Working a Nanobody into a Helical Face of Ribosomal Protein uS15

Our target was uS15, a protein of the small ribosomal subunit that binds ribosomal RNA. The chain we worked with may be one domain of it.

Target sequence: MSLDTTEKQQLINANQTHGTDTGSVEVQVAMLSERITKLSSHLQENKHDFSSRQGLLKMIGRRKRLLSYVRGKSEQRYNGLITKLGIRG

The binder was a nanobody, a single antibody domain, numbered here straight along its chain.

Starting binder sequence: QVQLVESGGGLVQPGGSLRLSCAASGFSFKDFAMNWYRQVPGQGLEWVTSISPQGVPAYADSVKGRFTVSRDNPKSTVSLQMNSLKPEDTGVYYCMAVKITFEIILHWGQGTQVTVSS

Predicted complex (target, then binder):
């Protein structure tokens, strides 16, 4: 599932940090998290959509790498981000 | 306490084989799909393979025909048999458990190093 332009801009605005952030790691994690949520909901109703399941697994991996990067920079940033987005793993 | 512990990594020559194992504890293993990911130096975290709770495997194109994933629900383990290894398979291999429900539940392992070098 993709994000529309309005949803994308809202996630950028909500997750920007100081001034430089349209591509920031926090914004990317937020976008992936919203896409993961939408795709998980889709897969509840479409359990044999193996292409979408593979896409979900790829996004989970990409988000994990970005979260690991944030944690390496600052445990406080990491904890704030996962709490804000409701991420448990 | 949830744990996923990978083992079986090592140094192997191109064309060789390794068998990775992931031992799980602290959650209902049979209800989770099990996955292997790898971190290749200079690249992102790449999905490699999955096996559903029912034992149905899926593979990334880059490993099809060379890798075989299996699970043993009574022992709470997932294994990855890696044959015909290539230098591009070098990386840290992570086990991941996922349950896709109203709320996605994920557990990650700590990783095991695989090095394919002559």

Everything here, structures and binding outcomes alike, was computed; nothing was measured.

The site lay mostly on target helices, with a loop at Arg88 and Gly89. It mixed greasy residues, such as Ile36, Leu56, Leu57 and Ile60, with many positive ones, including Arg53, Lys58, Arg63, Lys64, Arg65 and Arg88. In the starting model, the binder's Tyr37 hydrogen-bonded to the backbone of the target's Leu57 and packed on Leu57 and Gly61. Framework residues Leu45 and Trp47 packed nearby. From the binder's CDR3 loop, Ile100 and Ile104 reached the greasy patch, Glu103 paired with Arg88, and Leu106 sat against Ile60 and Gly89. That was our first incumbent, the design each change had to beat.

1. The first design took Ile104 to Leu and Leu106 to Arg. Under this pair, the predicted affinity of the binder moved sharply downward, and the incumbent stayed. Ile104 had packed on the target's Ile36, Ser40 and Leu56, and Leu106 on Ile60 and Gly89. The model could no longer place the binder reliably. Bringing a positive arginine to an already positive surface may have contributed, but the pair cannot be split.

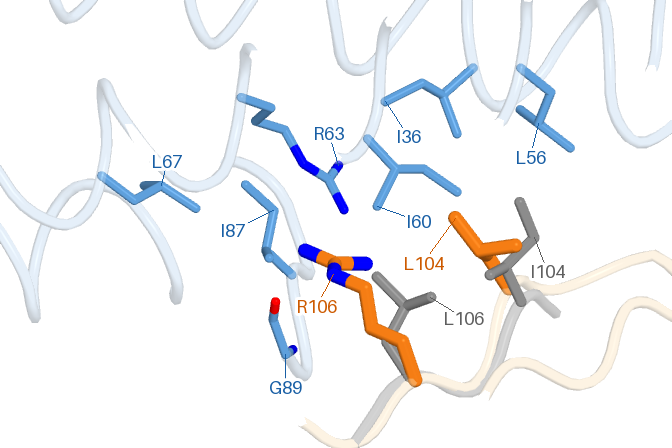
Ile104 to Leu and Leu106 to Arg laid onto the earlier pose, old side chains gray, new ones orange, and the target's Ile36, Leu56, Ile60, Arg63 and Gly89 among the residues in blue. In every panel, a dashed line is a polar contact in that particular model; a bond that most other predictions lack is treated as absent in the text.

2. Next came Ile100 to Trp, alone. The Trp100 form was predicted to grip the target less tightly, so the incumbent held. Ile100 had packed on the target's Ser40 and Leu56. Trp100 kept Leu56, added Leu57 and Ile60, and its backbone hydrogen-bonded to Gln44. But Ser40 was lost, and Leu106 no longer packed on Gly89. Perhaps the larger ring disturbed its neighbors; the contacts alone do not settle it.

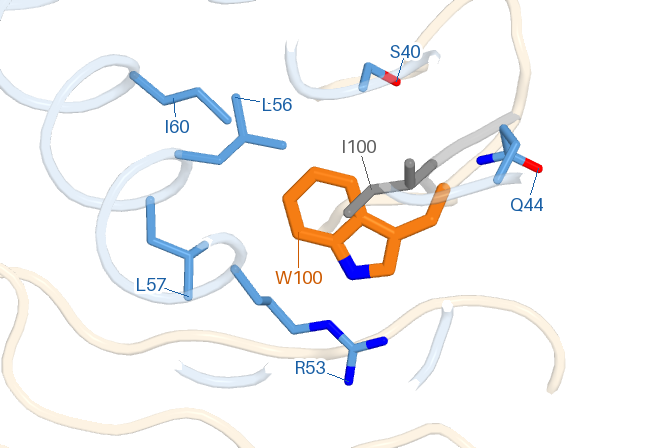
Ile100 to Trp, beside the target's Ser40, Gln44, Leu56, Leu57 and Ile60.

3. The same position then went from Ile100 to Thr. Should the binder carry Thr100, the model expected its affinity for the target to fall steeply; the incumbent stayed. The isoleucine's packing on the target's Ser40 and Leu56 had no dependable replacement, because no trustworthy placement emerged. Threonine is smaller and more polar, which probably suits a greasy contact less well.

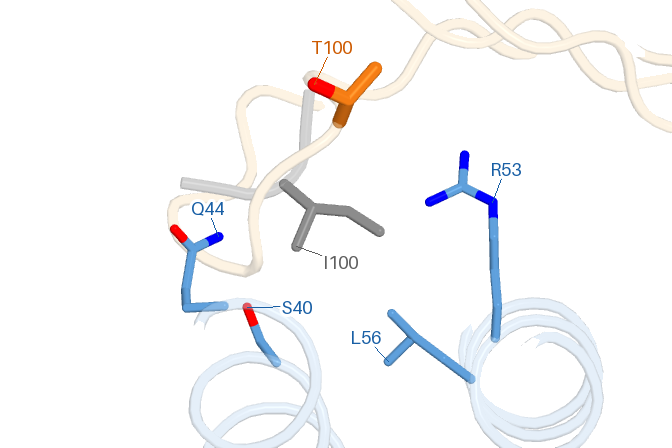
Ile100 to Thr laid onto the earlier pose, near the target's Ser40, Gln44, Arg53 and Leu56.

4. This design combined Ser50 to Leu, in CDR2, with Val98 to Asn, in CDR3. Swap in both and the binder ended up far weaker by prediction, leaving the incumbent in place. Both original residues had only grazed the target's Leu57. The complex lost its well-defined position in the model, and with two changes made at once, we could not say which mattered more.

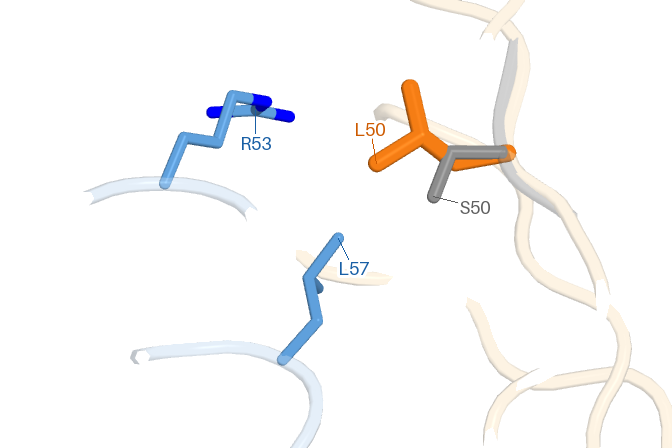
Ser50 to Leu laid onto the earlier pose, near the target's Arg53 and Leu57.

5. Here Ile104 went to Lys and Leu106 to Trp. For this variant, predicted target affinity versus the incumbent was much lower, and the change was dropped. Ile104 had been packed among the target's Ile36, Ser40 and Leu56, with Leu106 on Ile60 and Gly89. The new arrangement could not be modelled with confidence. A charged lysine is a poor match for a mostly greasy patch, a likely part of the trouble, though Trp106 came along with it.

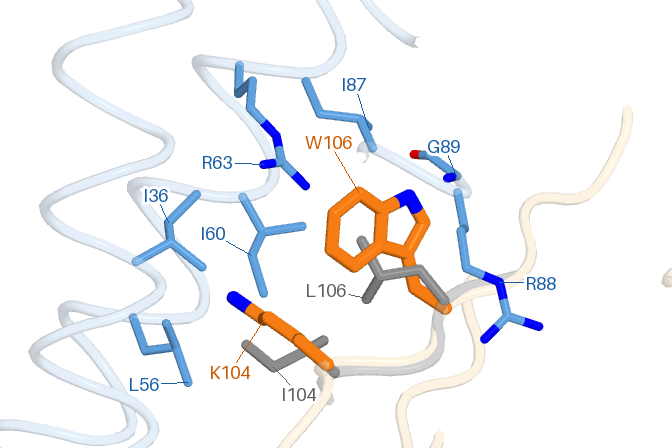
Leu106 to Trp and Ile104 to Lys laid onto the earlier pose, near the target's Ile36, Leu56, Ile60, Arg63, Arg88 and Gly89.

6. Let's talk about Ser50 to Leu together with Ile104 to Lys. The pair was predicted to hurt binding to the target badly, and we kept the incumbent. Ser50 had made only slight contact with Leu57, while Ile104 had packed on Ile36, Ser40 and Leu56. Again the model found no settled interface. The lysine's charge among greasy neighbors is a plausible cause, but Leu50 could have contributed.

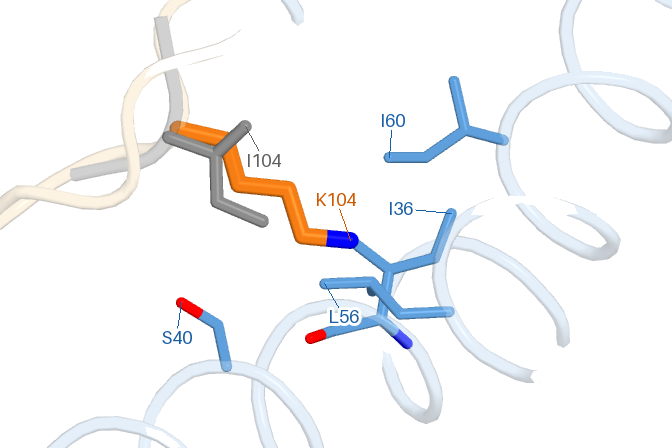
Ile104 to Lys laid onto the earlier pose, near the target's Ile36, Ser40, Leu56 and Ile60.

7. Ser50 to Arg was tested by itself. Under Arg50, the binder's predicted affinity moved a long way down, and the incumbent survived. The small serine had just brushed the target's Leu57; with arginine there, the predicted complex was too uncertain to read contacts from. A large positive side chain facing a surface rich in lysine and arginine probably met some repulsion.

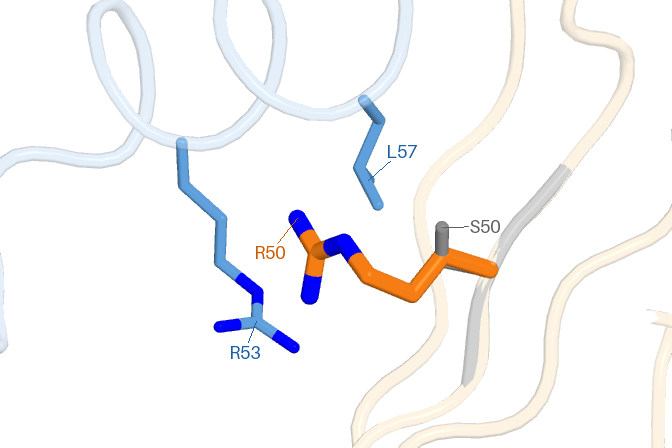
Ser50 to Arg laid onto the earlier pose, near the target's Arg53 and Leu57.

8. We moved to CDR1 for Asn35 to Lys. The Lys35 form was predicted to grip the target far less tightly, so nothing was carried forward. Asn35 had touched the target's Leu57 only lightly, and the lysine version gave no reliable arrangement. Lysine is longer and positively charged, and either feature might explain the loss beside a greasy leucine.

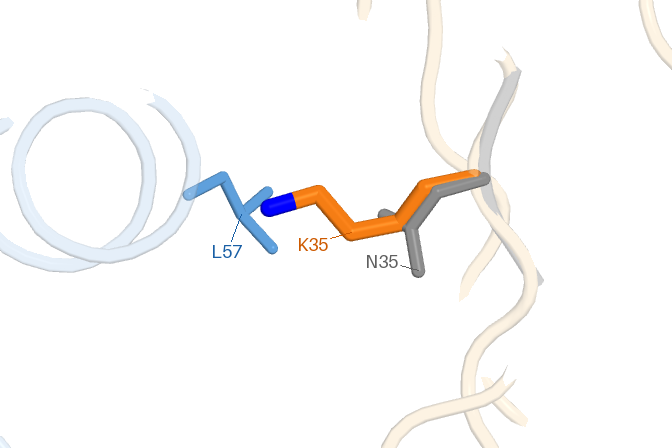
Asn35 to Lys laid onto the earlier pose, near the target's Leu57.

9. Met96 to Gln came next, at the start of CDR3. Should the binder carry Gln96, its affinity was expected to fall heavily, and the incumbent remained. Met96 had made light contact with the target's Leu57 and Ile60. No dependable contacts could be assigned to its replacement. Glutamine is similar in size but polar, so losing a greasy side chain is the likeliest reason.

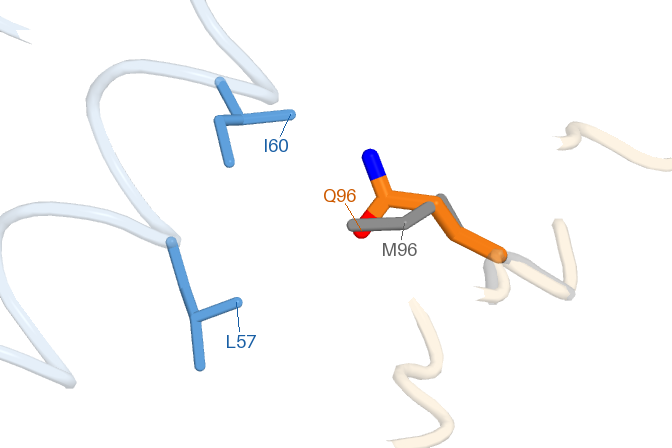
Met96 to Gln laid onto the earlier pose, near the target's Leu57 and Ile60.

10. This design paired Ile104 to Val with Leu106 to Tyr. Swap in the two and the binder came out much weaker in the predictions; the incumbent was untouched. The starting side chains had covered the target's Ile36, Ser40 and Leu56 at one position and Ile60 and Gly89 at the other. Valine stays greasy but is smaller, so some packing may have been lost. Tyrosine's share is unknown.

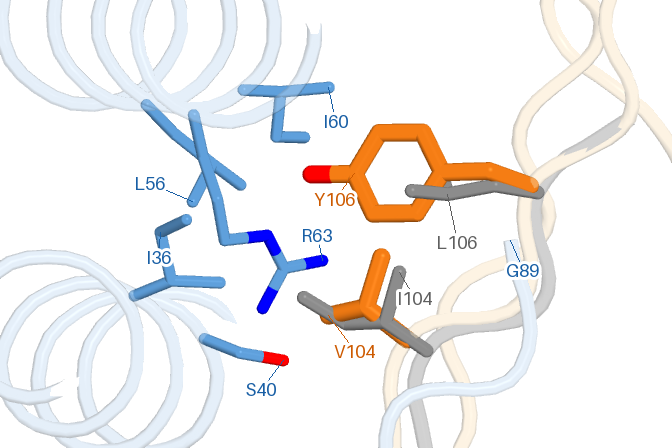
Leu106 to Tyr and Ile104 to Val laid onto the earlier pose, near the target's Ile36, Ser40, Leu56, Ile60, Arg63 and Gly89.

11. Val98 to Gln was joined by Thr101 to Ser. For this variant, predicted target affinity against the incumbent was far lower, and both changes were set aside. Val98 had lightly touched the target's Leu57, and Thr101 had lightly touched Ser40 and Gln44. Such modest contacts don't explain so large a drop, and the model offered no firm pose to examine.

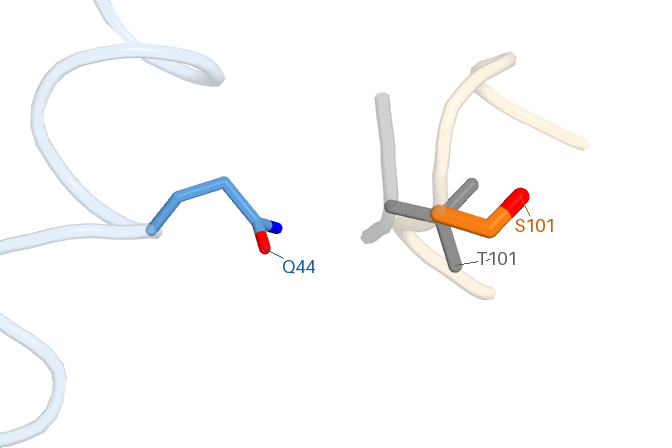
Thr101 to Ser laid onto the earlier pose, near the target's Gln44.

12. Let's talk about Val98 to Ile with Leu106 to Phe. It was predicted to hurt binding to the target severely, and the incumbent stood. Val98 had grazed Leu57, and Leu106 had packed on Ile60 and Gly89. Both replacements were greasy, yet the interface could not be placed convincingly. Greater bulk is one possible reason, shared between two positions.

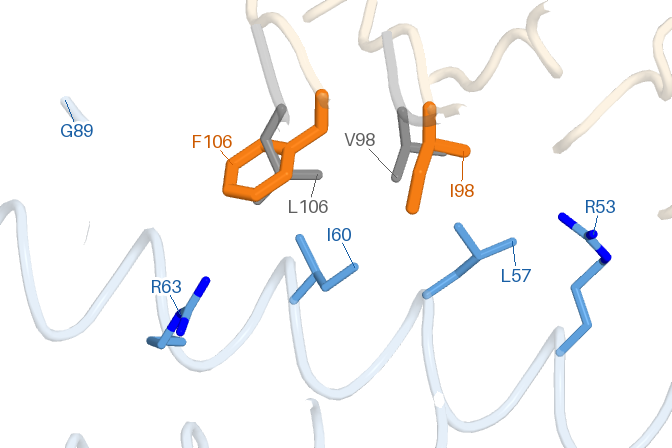
Leu106 to Phe and Val98 to Ile, near the target's Arg53, Leu57, Ile60, Arg63 and Gly89.

13. Then we took Ala58 to His, in CDR2, and Leu106 to Glu, in CDR3. Under this pair, the predicted affinity of the binder moved upward, and it became the new incumbent. Ala58 had no steady target contact; His58 packed on Phe50. Leu106 gave up Ile60 and Gly89, while Glu106 formed a salt bridge with Arg63. Ile104 also gained packing on Ile60. Opposite charges meeting at Arg63 probably helped, but the histidine arrived in the same step, so credit stays shared.

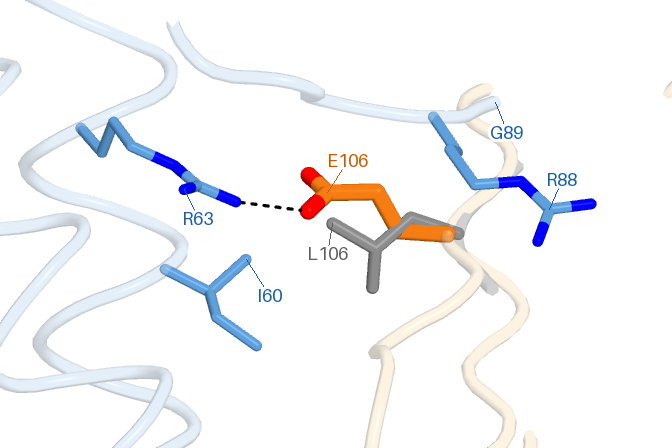
Leu106 to Glu, near the target's Ile60, Arg63, Arg88 and Gly89.

14. On that new background, Thr101 went to Val and Ile104 to Lys. The double variant was predicted to grip the target much less tightly, so the incumbent kept His58 and Glu106 without these additions. Thr101 had touched Ser40 and Gln44 lightly; Ile104 had packed on Ile36, Ser40, Leu56 and Ile60. Confidence in the pose vanished. Lysine's charge in that greasy setting again looks like a reasonable suspect, with Val101 not excluded.

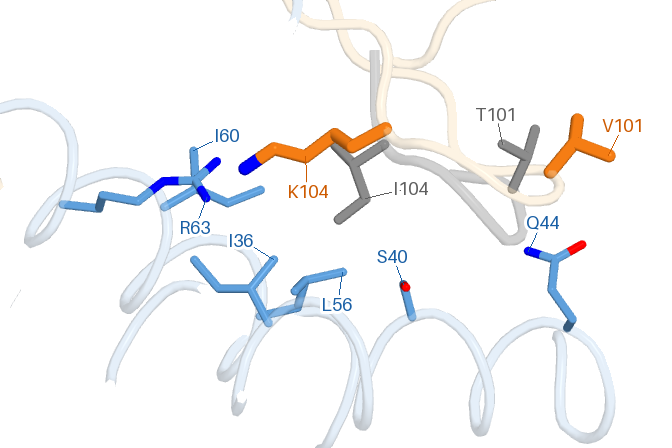
Ile104 to Lys and Thr101 to Val laid onto the earlier pose, near the target's Ile36, Ser40, Gln44, Leu56, Ile60 and Arg63.

15. Glu103 to Tyr was a single change. Should the binder carry Tyr103, its affinity for the target was expected to rise, and this design became the incumbent. Glu103 had packed on Arg88 and held it by a salt bridge. Tyr103 still packed there, with a hydrogen bond replacing the charge pair. Ile104 lost its packing on Leu56 and Ile60, so the contacts don't fully explain the gain. Tyrosine's aromatic ring may simply suit the arginine well.

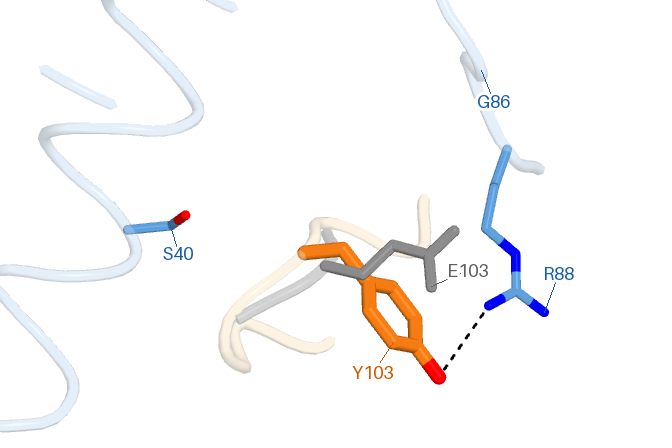
Glu103 to Tyr, near the target's Ser40, Gly86 and Arg88.

16. Ser50 to Pro and Tyr59 to Val were tried together in CDR2. Swap them in and the binder ended up weaker by prediction, so the incumbent was retained. The light touches of Ser50 on Leu57 and Tyr59 on Gln54 disappeared. Gln39 gained packing on Arg65 and Trp47 on Lys58, but Tyr37 no longer packed on Leu57. That lost greasy contact may have outweighed the gains.

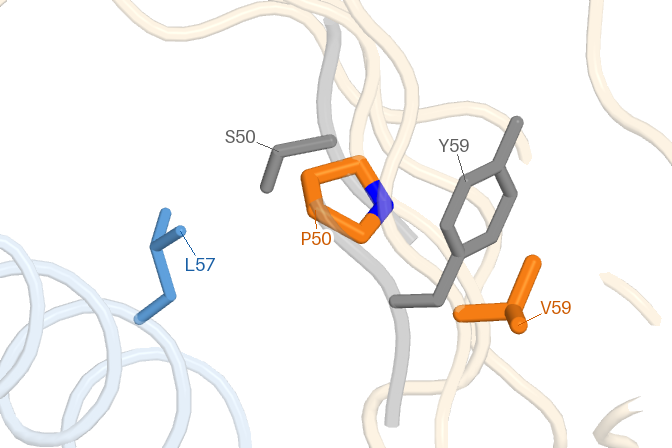
Ser50 to Pro and Tyr59 to Val, near the target's Leu57.

The overall best was therefore the design carrying His58, Tyr103 and Glu106, predicted to bind far better than the start, with moderate confidence in its interface.

Final binder sequence: QVQLVESGGGLVQPGGSLRLSCAASGFSFKDFAMNWYRQVPGQGLEWVTSISPQGVPHYADSVKGRFTVSRDNPKSTVSLQMNSLKPEDTGVYYCMAVKITFYIIEHWGQGTQVTVSS

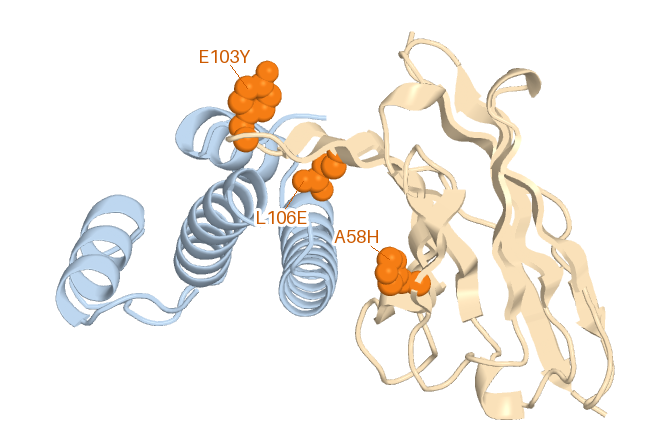
The whole final complex, target pale blue and binder pale orange, with the side chains that differ from the start shown as orange spheres.

So what does this target want from a binder? The predictions favor a greasy CDR3 core. Position 100 did best with isoleucine: threonine alone was much worse and tryptophan worse. Position 104 also favored isoleucine, facing Ile36 and Ser40. Every lysine design there failed badly, as did those with leucine or valine, though always alongside another change.

Around that core, the predictions favor side chains that answer the target's positive charge. Glutamate at 106 could pair with Arg63, whereas arginine, tryptophan, tyrosine and phenylalanine appeared there only in losing pairs. At 103, tyrosine beat glutamate against Arg88, so a negative charge was not always the best answer to an arginine. Histidine at 58 may help by packing on Phe50, but it was never tested apart from Glu106.

Finally, the predictions advise care near Leu57. Keep the framework's Tyr37 and Trp47 contacts, asparagine at 35 and methionine at 96. Serine at 50 is the safest choice seen: arginine alone was much worse, and leucine and proline lost in combination. Valine at 98 and threonine at 101 also deserve caution, since every design that altered them lost, though never through a single change. Above all, avoid adding positive charge to this already positive face.